The binder covered a patch of clathrin heavy chain from Dreissena polymorpha made up of an exposed β-strand and the strands and loops on either side of it.

Target sequence: MCSEYCWERIYVTNNPQHKLITLATDGALISTFMDPELQYPWGVHVTPYGQVLVCGHISHTVMQVDREGSKKLATLISKSDGVSRPISVCYNTNTHQIIVGLYRLDKIKVLE

Starting minibinder, 64 residues: MNYISVAAESKNGVAEISAHFEEDDNGKGRFKIIFEFKDGSVEVYYADTLKEVLEIIRKFLKEQ

Modelled complex:
Amino acid sequence: MCSEYCWERIYVTNNPQHKLITLATDGALISTFMDPELQYPWGVHVTPYGQVLVCGHISHTVMQVDREGSKKLATLISKSDGVSRPISVCYNTNTHQIIVGLYRLDKIKVLE
Amino acid sequence: MNYISVAAESKNGVAEISAHFEEDDNGKGRFKIIFEFKDGSVEVYYADTLKEVLEIIRKFLKEQ
């Protein structure tokens, strides 16, 4: 059992096809994820804890997907939160905050 | 314009692995691959295809 070094996964957004594709390190397809709240996905980020965060640029969302890349765990930010056109997302391990970059606008912080 | 972003699980002194498609000054598309290390240093690589991007990331992760 590889408790300290399990699986390394590669997450790929396909912006025009509205997909998040998850691959194993050998290139094998693990999953393809699509959701109405993930439209024109832009930035994707993987935290040190294996949490996958993805921005839907036109859907105005930031969502968390499971480590296998197969199902939505949460919609962390939506347009009702006043967020428009997210393009990047990252996790600050020191403050435990999610930082969202917006297209030509100010950052929005979300505590997790 | 098609936008493709890549992120990979990191370990062993690497804080973030990412890549995205961009156009150079001549309008020619390429992928930019960024390895950010926990000490704040950055290594940048370029590739012409998504297949090459994935190969570079895979080799890096296996060498760690």
């Amino acid at each position: 059992m590889c408790s300290e070094y399990c699986w390394e996964r590669i997450y790929v957004t396909n912006n025009p096809q509205h997909k998040l594709i998850t691959l194993a390190t050998d290139g094998a397809l693990i999953s393809t994820f699509m959701d109405p709240e993930l439209q024109y996905p832009w930035g994707v980020h993987v935290t040190p804890y294996g949490q996958v965060l993805v921005c839907g640029h036109i859907s105005h969302t930031v969502m968390q997907v499971d480590r296998e890349g197969s199902k939505k765990l949460a919609t962390l930010i939506s347009k009702s939160d006043g967020v428009s056109r997210p393009i990047s997302v990252c996790y600050n391990t020191n403050t435990h905050q999610i930082i969202v970059g917006l297209y030509r606008l100010d950052k929005i912080k979300v505590l997790e | 314009m098609n936008y493709i972003s890549v992120a990979a699980e990191s370990k062993n002194g690497v804080a973030e692995i990412s890549a995205h498609f961009e156009e150079d000054d001549n309008g020619k598309g390429r992928f930019k691959i960024i390895f950010e290390f926990k000490d704040g240093s950055v290594e940048v690589y370029y590739a012409d295809t998504l297949k090459e991007v994935l190969e570079i990331i895979r080799k890096f992760l296996k060498e760690q």

In the starting model, the binder's first strand and its flanking loops paired backbone to backbone with the target stretch from R9 to N15. On one side, binder side chains reached target W42, V44, H45, V46 and R67. On the other, the binder's helix lay against target I10, L23, T25 and D26.

All structures and binding effects here are computed estimates that experiments would have to confirm. Each variant was made from the best design so far, the incumbent, and compared with it.

## Variant 1: E9->R/E16->K

Binder loop residue E9 formed a salt bridge with target R67 and hydrogen bonds with the backbone of target R9. Binder E16, on the second strand, rested against target H45. The variant was predicted to bind more weakly and was dropped. It could not be placed reliably on the target. Reversing both charges near R67 and H45 may have been unfavorable, but neither change was tested alone.

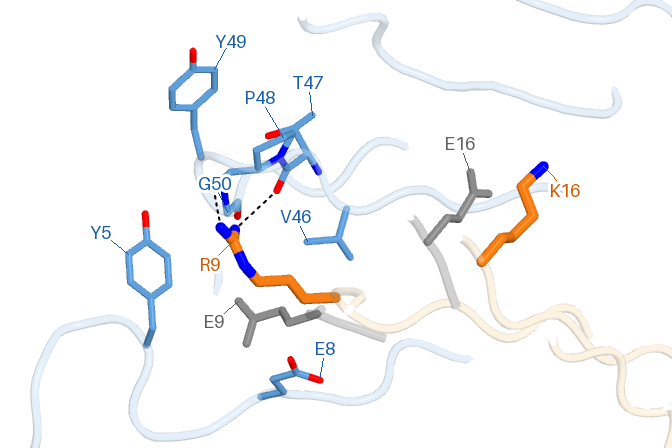
E9->R/E16->K near target E8, V46, T47 and P48, with old side chains in gray, new ones in orange and target residues in blue. Only one of the repeated predictions is pictured each time, with dashes for its possible hydrogen bonds; some don't hold up in repeat predictions, and the text doesn't count them.

## Variant 2: N2->L/K11->F

These binder loop residues sat at opposite ends of the first strand, N2 touching target P16 and K11 touching target E8. The pair came out behind in the prediction, with no dependable binding geometry. Phenylalanine may have been a poorer neighbor than lysine for an acidic side chain, though the leucine could also have contributed.

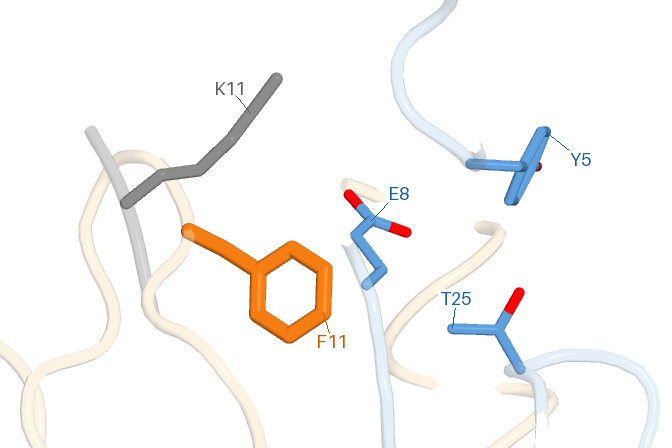
K11->F with target Y5, E8 and T25.

## Variant 3: A8->Y

A8, on the binder's first strand, set its methyl group against target I10. Tyrosine was predicted to impair binding. Its contacts remained uncertain, but this single change suggested that there was too little room for an aromatic ring beside I10.

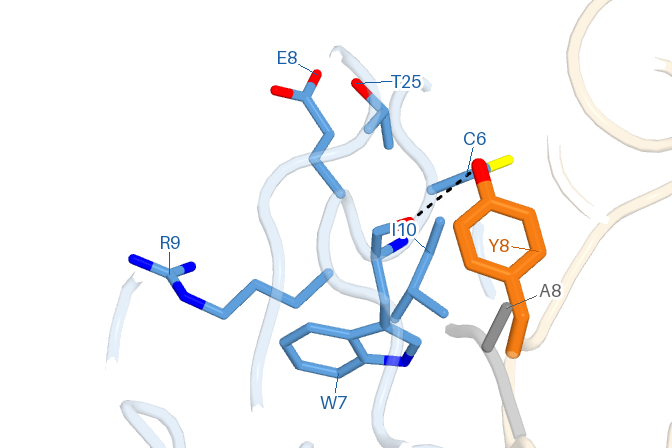
A8->Y with target E8, R9, I10 and T25.

## Variant 4: A7->Y/R58->W

Binder strand residue A7 paired with the backbone of target Y11 and touched target V44. Binder helix residue R58 lay against target T25 and D26, hydrogen bonding to the T25 backbone. Predicted binding was weaker, and the starting design remained the incumbent. No reliable complex emerged, and either large ring could have crowded the interface.

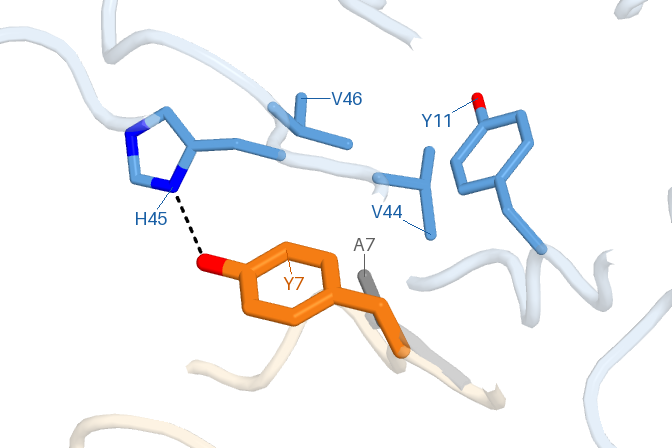
A7->Y with target Y11, V44, H45 and V46.

## Variant 5: Y3->I

Y3, in the binder's opening loop, contacted target N15 and W42 and shared a backbone hydrogen bond with N15. The variant was predicted to bind more tightly and became the incumbent.

Isoleucine kept the same contacts. Elsewhere, binder K11 gained a salt bridge with target E8, and binder helix residues L50 and L61 reached target V12 and T25, respectively. The smaller, β-branched side chain favors an extended backbone and may have let the whole binder settle more closely.

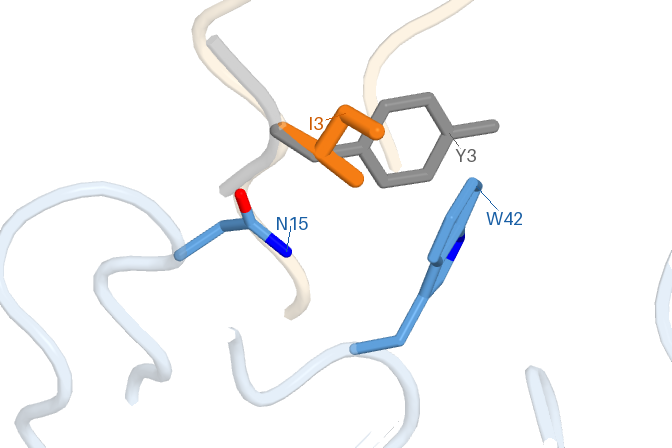
Y3->I with target N15 and W42.

## Variant 6: N2->V/A8->F

Binder N2 now only grazed target P16, while binder A8 still met target I10. The variant was predicted to bind much worse, and its position on the target was unresolved. Crowding at position 8 would agree with the earlier tyrosine result, although valine's share was unknown.

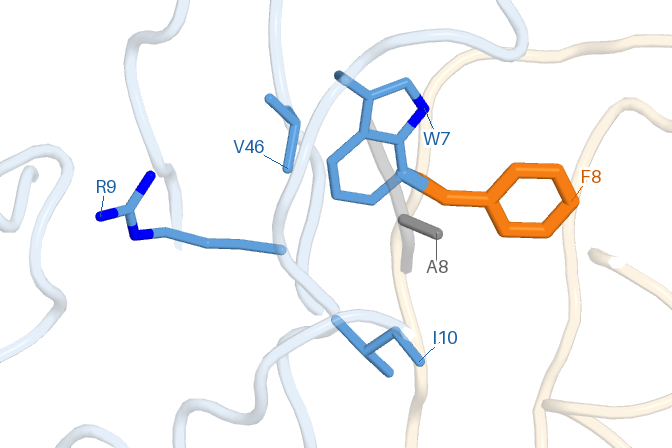
A8->F with target W7, R9, I10 and V46.

## Variant 7: S10->T

S10, in the loop after the binder's first strand, had no lasting contact with the target. Predicted binding was essentially unchanged, so the incumbent kept serine. Threonine found no steady partner either, which probably explained why its extra methyl group mattered little here.

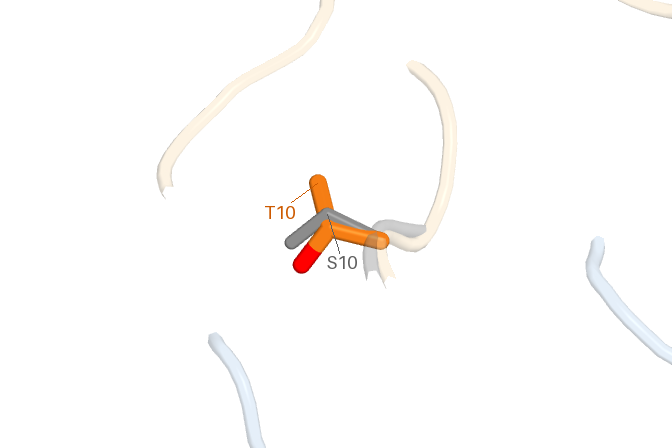
S10->T, with no target residue near enough to be drawn.

## Variant 8: V6->F/E9->Q

Binder strand residue V6 leaned on target V12. Binder E9 touched target E8, R9 and V46 as well as pairing with R67. The variant came out far behind in the prediction and gave no trustworthy complex. Phenylalanine may have pushed the paired strands apart, while neutral glutamine could not preserve the salt bridge.

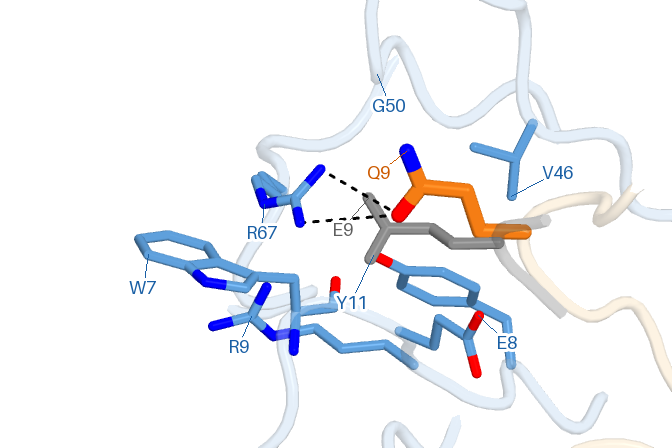
E9->Q with target E8, R9, V46 and R67.

## Variant 9: A7->R/L61->A

Binder A7 fitted against target V44 and H45, and binder L61, late in the helix, covered target E8 and T25. Predicted binding was much weaker. The new contacts could not be established. A long, charged side chain in a small space and the loss of a hydrophobic helix contact were both plausible costs.

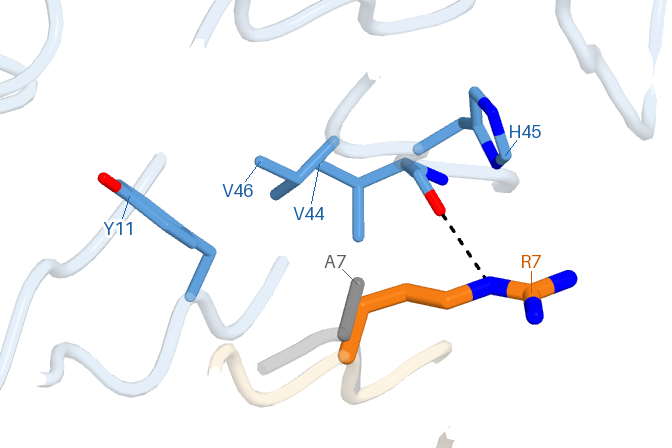
A7->R with target Y11, V44, H45 and V46.

## Variant 10: I3->L/V6->M

Binder I3 contacted target N15 and W42, and binder V6 contacted target V12. Together the changes were predicted to impair binding severely, leaving the binder's placement uncertain. Both kept hydrophobic character but removed β-branching, suggesting that shape or strand preference mattered at one or both sites.

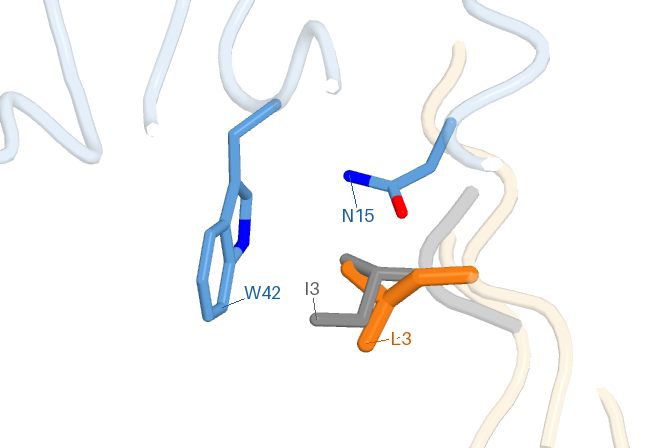
I3->L with target N15 and W42.

## Variant 11: M1->E/R58->T

The binder's terminal M1 brushed target N15 and P16, while its R58 lay along target T25 and D26. The variant was predicted to bind far more weakly, with no well-defined complex. Threonine lacked arginine's reach and positive charge near acidic D26, a possible cause that could not be separated from the new glutamate.

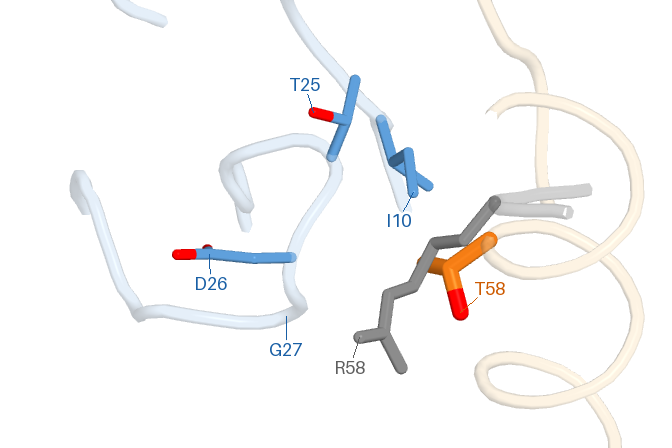
R58->T with target I10, T25, D26 and G27.

## Variant 12: V6->I/A7->L

These neighbors pointed to opposite faces of the binder's first strand, V6 toward target V12 and A7 toward target V44 and H45. The pair came out far behind in the prediction. Its contacts were unreliable, but the result suggested that the middle of the strand had little room even for added aliphatic bulk.

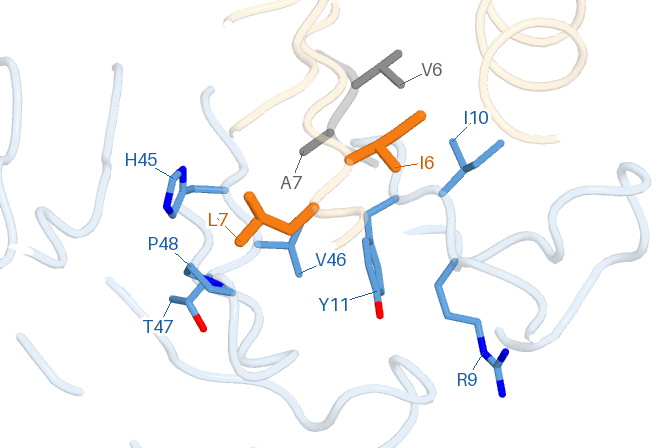
V6->I/A7->L laid onto the incumbent's pose, with target I10, Y11, H45 and V46.

## Variant 13: I3->H

Binder I3 sat against target N15 and W42, with a backbone hydrogen bond to N15. The histidine variant was predicted to bind worse and was set aside. It kept those contacts and added a hydrogen bond to W42. However, binder E16 lost the hydrogen bond it made to target H45 in the incumbent, and binder L61 left target T25. These distant losses may have outweighed the local gain.

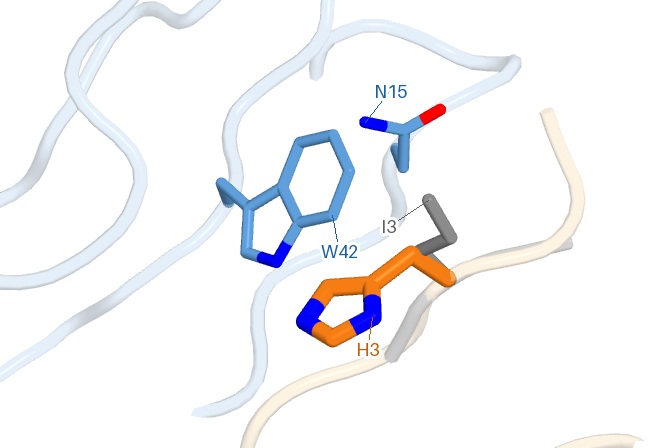
I3->H with target N15 and W42.

## Variant 14: E9->R/E16->N

Binder E9 engaged target R67 and the backbone of target R9, while binder E16 hydrogen bonded to target H45. The variant came out about level in the prediction, and the incumbent stayed.

The new arginine touched target V46, T47 and P48, hydrogen bonding to the backbones of the first two, while the asparagine only skimmed H45 and V46. Binder K11 traded its salt bridge with target E8 for a backbone hydrogen bond, binder R58 reached target I10, and binder L50 left target V12. The alternative contacts apparently compensated, so the R67 salt bridge did not seem indispensable. Variant 1 had the same arginine but differed at binder positions 3 and 16.

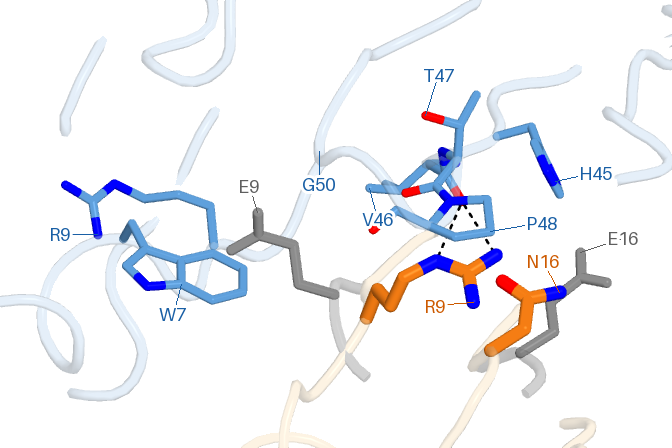
E9->R/E16->N with target H45, V46, T47 and P48.

## Variant 15: I4->L/A8->F

I4, just before the binder's first strand, made only glancing contact with target V12 and T13, and binder A8 abutted target I10. Predicted binding was far weaker, and no clear arrangement emerged. A ring at position 8 was again the likelier cause, though leucine was not tested separately.

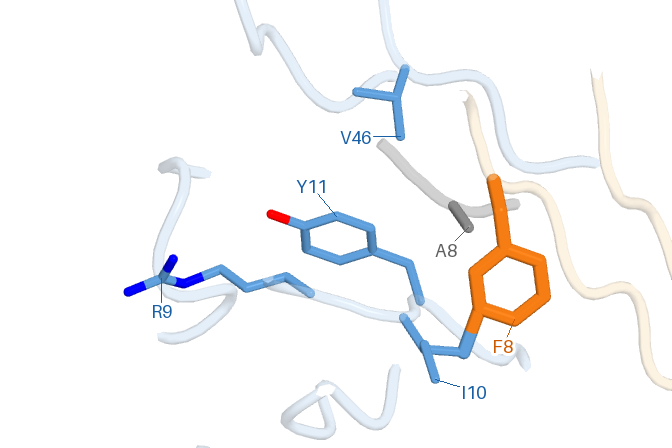
A8->F with target R9, I10, Y11 and V46.

## Variant 16: A8->Y/E9->G

Binder A8 and E9 held one end of the strand pairing, against target I10 and target R9, V46 and R67, respectively. The variant was predicted to bind much worse and could not be positioned with confidence. Glycine may have compounded tyrosine's crowding by removing side-chain contacts and loosening the backbone.

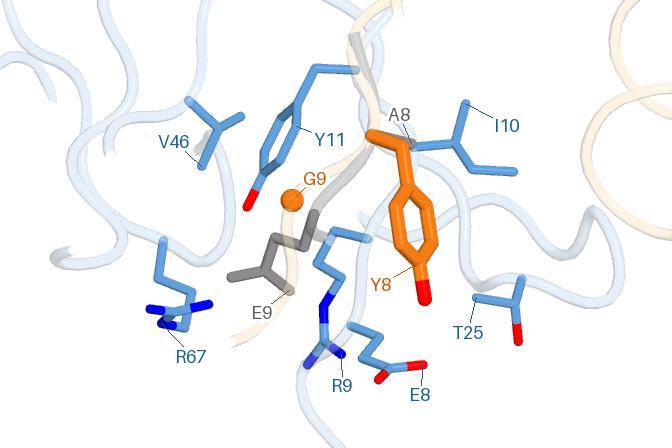
A8->Y/E9->G with target R9, I10, V46 and R67.

## Variant 17: S5->M/E9->L

Binder strand residue S5 paired with target T13 and hydrogen bonded to the backbone of target W42, while binder E9 bridged to target R67. The changes were predicted to impair binding greatly. No reliable contacts could be read, but neither hydrophobic replacement could supply the original side-chain hydrogen bonds, a likely part of the cost.

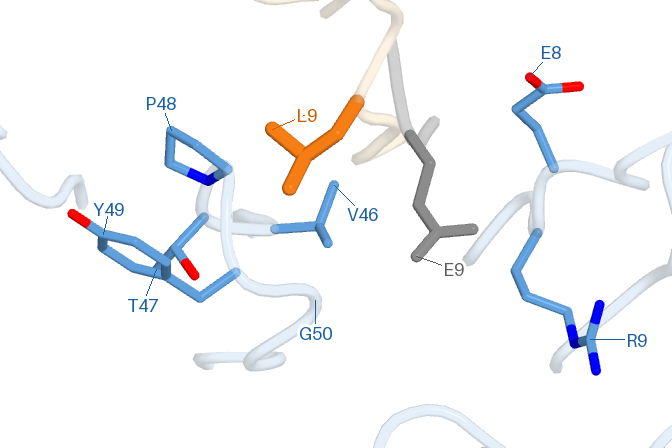
E9->L laid onto the incumbent's pose, with target E8, R9, V46 and T47.

## Variant 18: M1->Q/I4->S

Both binder residues were marginal contacts, M1 with target N15 and P16, and I4 with target V12 and T13. The variant was predicted to bind better and became the incumbent.

Serine formed a hydrogen bond to the T13 backbone, whereas glutamine had no steady partner. Binder K11 lost its salt bridge with target E8, binder E16 its hydrogen bond to target H45, and binder L54 its contact with target L23. A small hydroxyl side chain may have suited the strand edge better than isoleucine, but the gain could only be assigned to the pair.

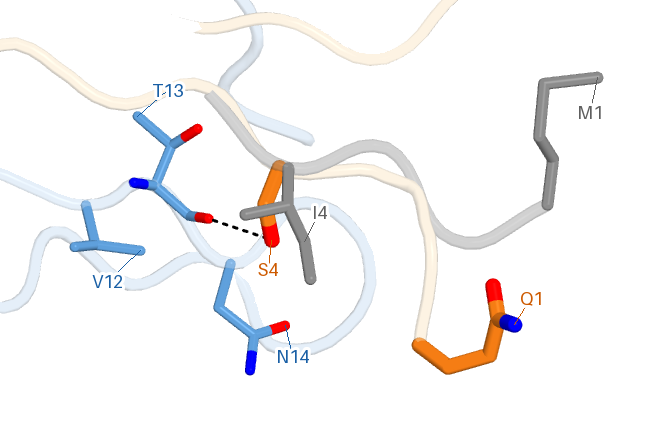
M1->Q/I4->S with target V12, T13 and N14.

## Variant 19: I3->H/S10->T

In the new incumbent, binder I3 touched and hydrogen bonded to target N15 but no longer reached W42. Binder S10 lightly brushed target E8. Predicted binding was stronger, and both changes were kept.

Histidine contacted N15 and W42, without the backbone hydrogen bond, and threonine made no lasting contact. Binder K11, E16 and L54 recovered the interactions lost in the previous step. Separately, on the earlier incumbent, histidine had come out behind and threonine level. The benefit therefore seemed to depend on their combination or on binder Q1 and S4, and the contacts did not settle which.

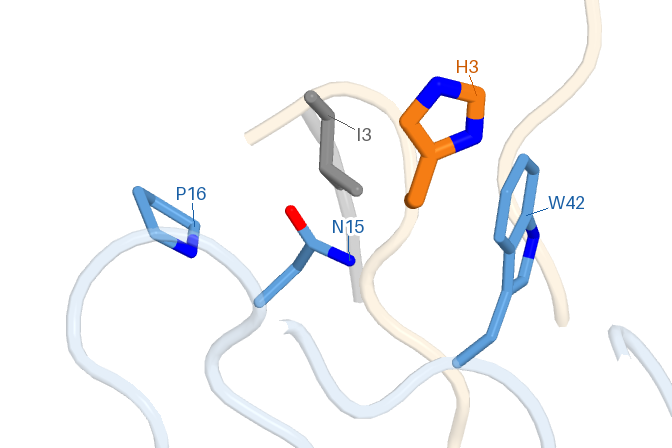
I3->H with target N15, P16 and W42.

## The final design

Variant 19 was the best design overall. It carried M1->Q/Y3->H/I4->S/S10->T relative to the start and was predicted to bind much more tightly, with a confidently modelled interface.

Final sequence: QNHSSVAAETKNGVAEISAHFEEDDNGKGRFKIIFEFKDGSVEVYYADTLKEVLEIIRKFLKEQ

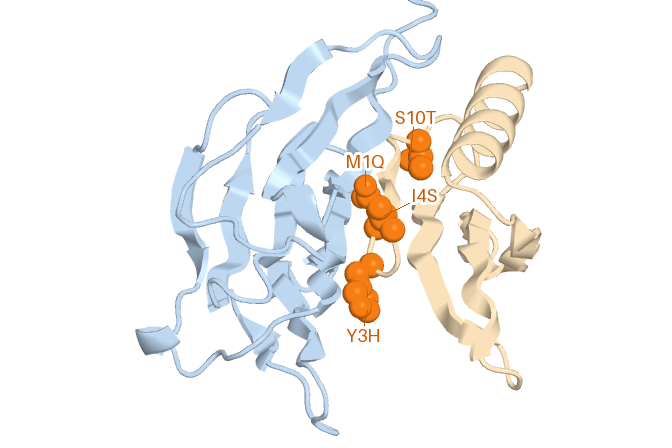
The whole final complex, with the target in pale blue, the binder in pale orange and side chains that differ from the start as orange spheres.

## What this target wants from a binder

The predictions favored a binder strand paired with target R9 to T13 and carrying compact side chains: S5 to hydrogen bond with the target W42 backbone, V6 against target V12, A7 against target V44 and H45, and A8 against target I10. Every variant that enlarged one of these four came out behind, although only A8->Y was tested alone.

Around that core, they favored polar partners: binder S4 for the target T13 backbone, E9 for target R67, K11 for target E8 and E16 for target H45. Arginine at binder position 9 with asparagine at 16 was a roughly equal alternative. At binder position 3, beside target N15 and W42, isoleucine or histidine was preferred depending on the surrounding sequence. On the binder's helix, hydrophobic L50, L54, I57 and L61 covered target I10, V12, L23 and T25, while the long R58 reached the target loop from T25 to G27.

The predictions argued chiefly against added bulk in the paired strand, especially a ring at position 8. Less directly, since those changes came in pairs, they also argued against shortening binder R58 or L61 and against uncharged residues at binder positions 9 and 11.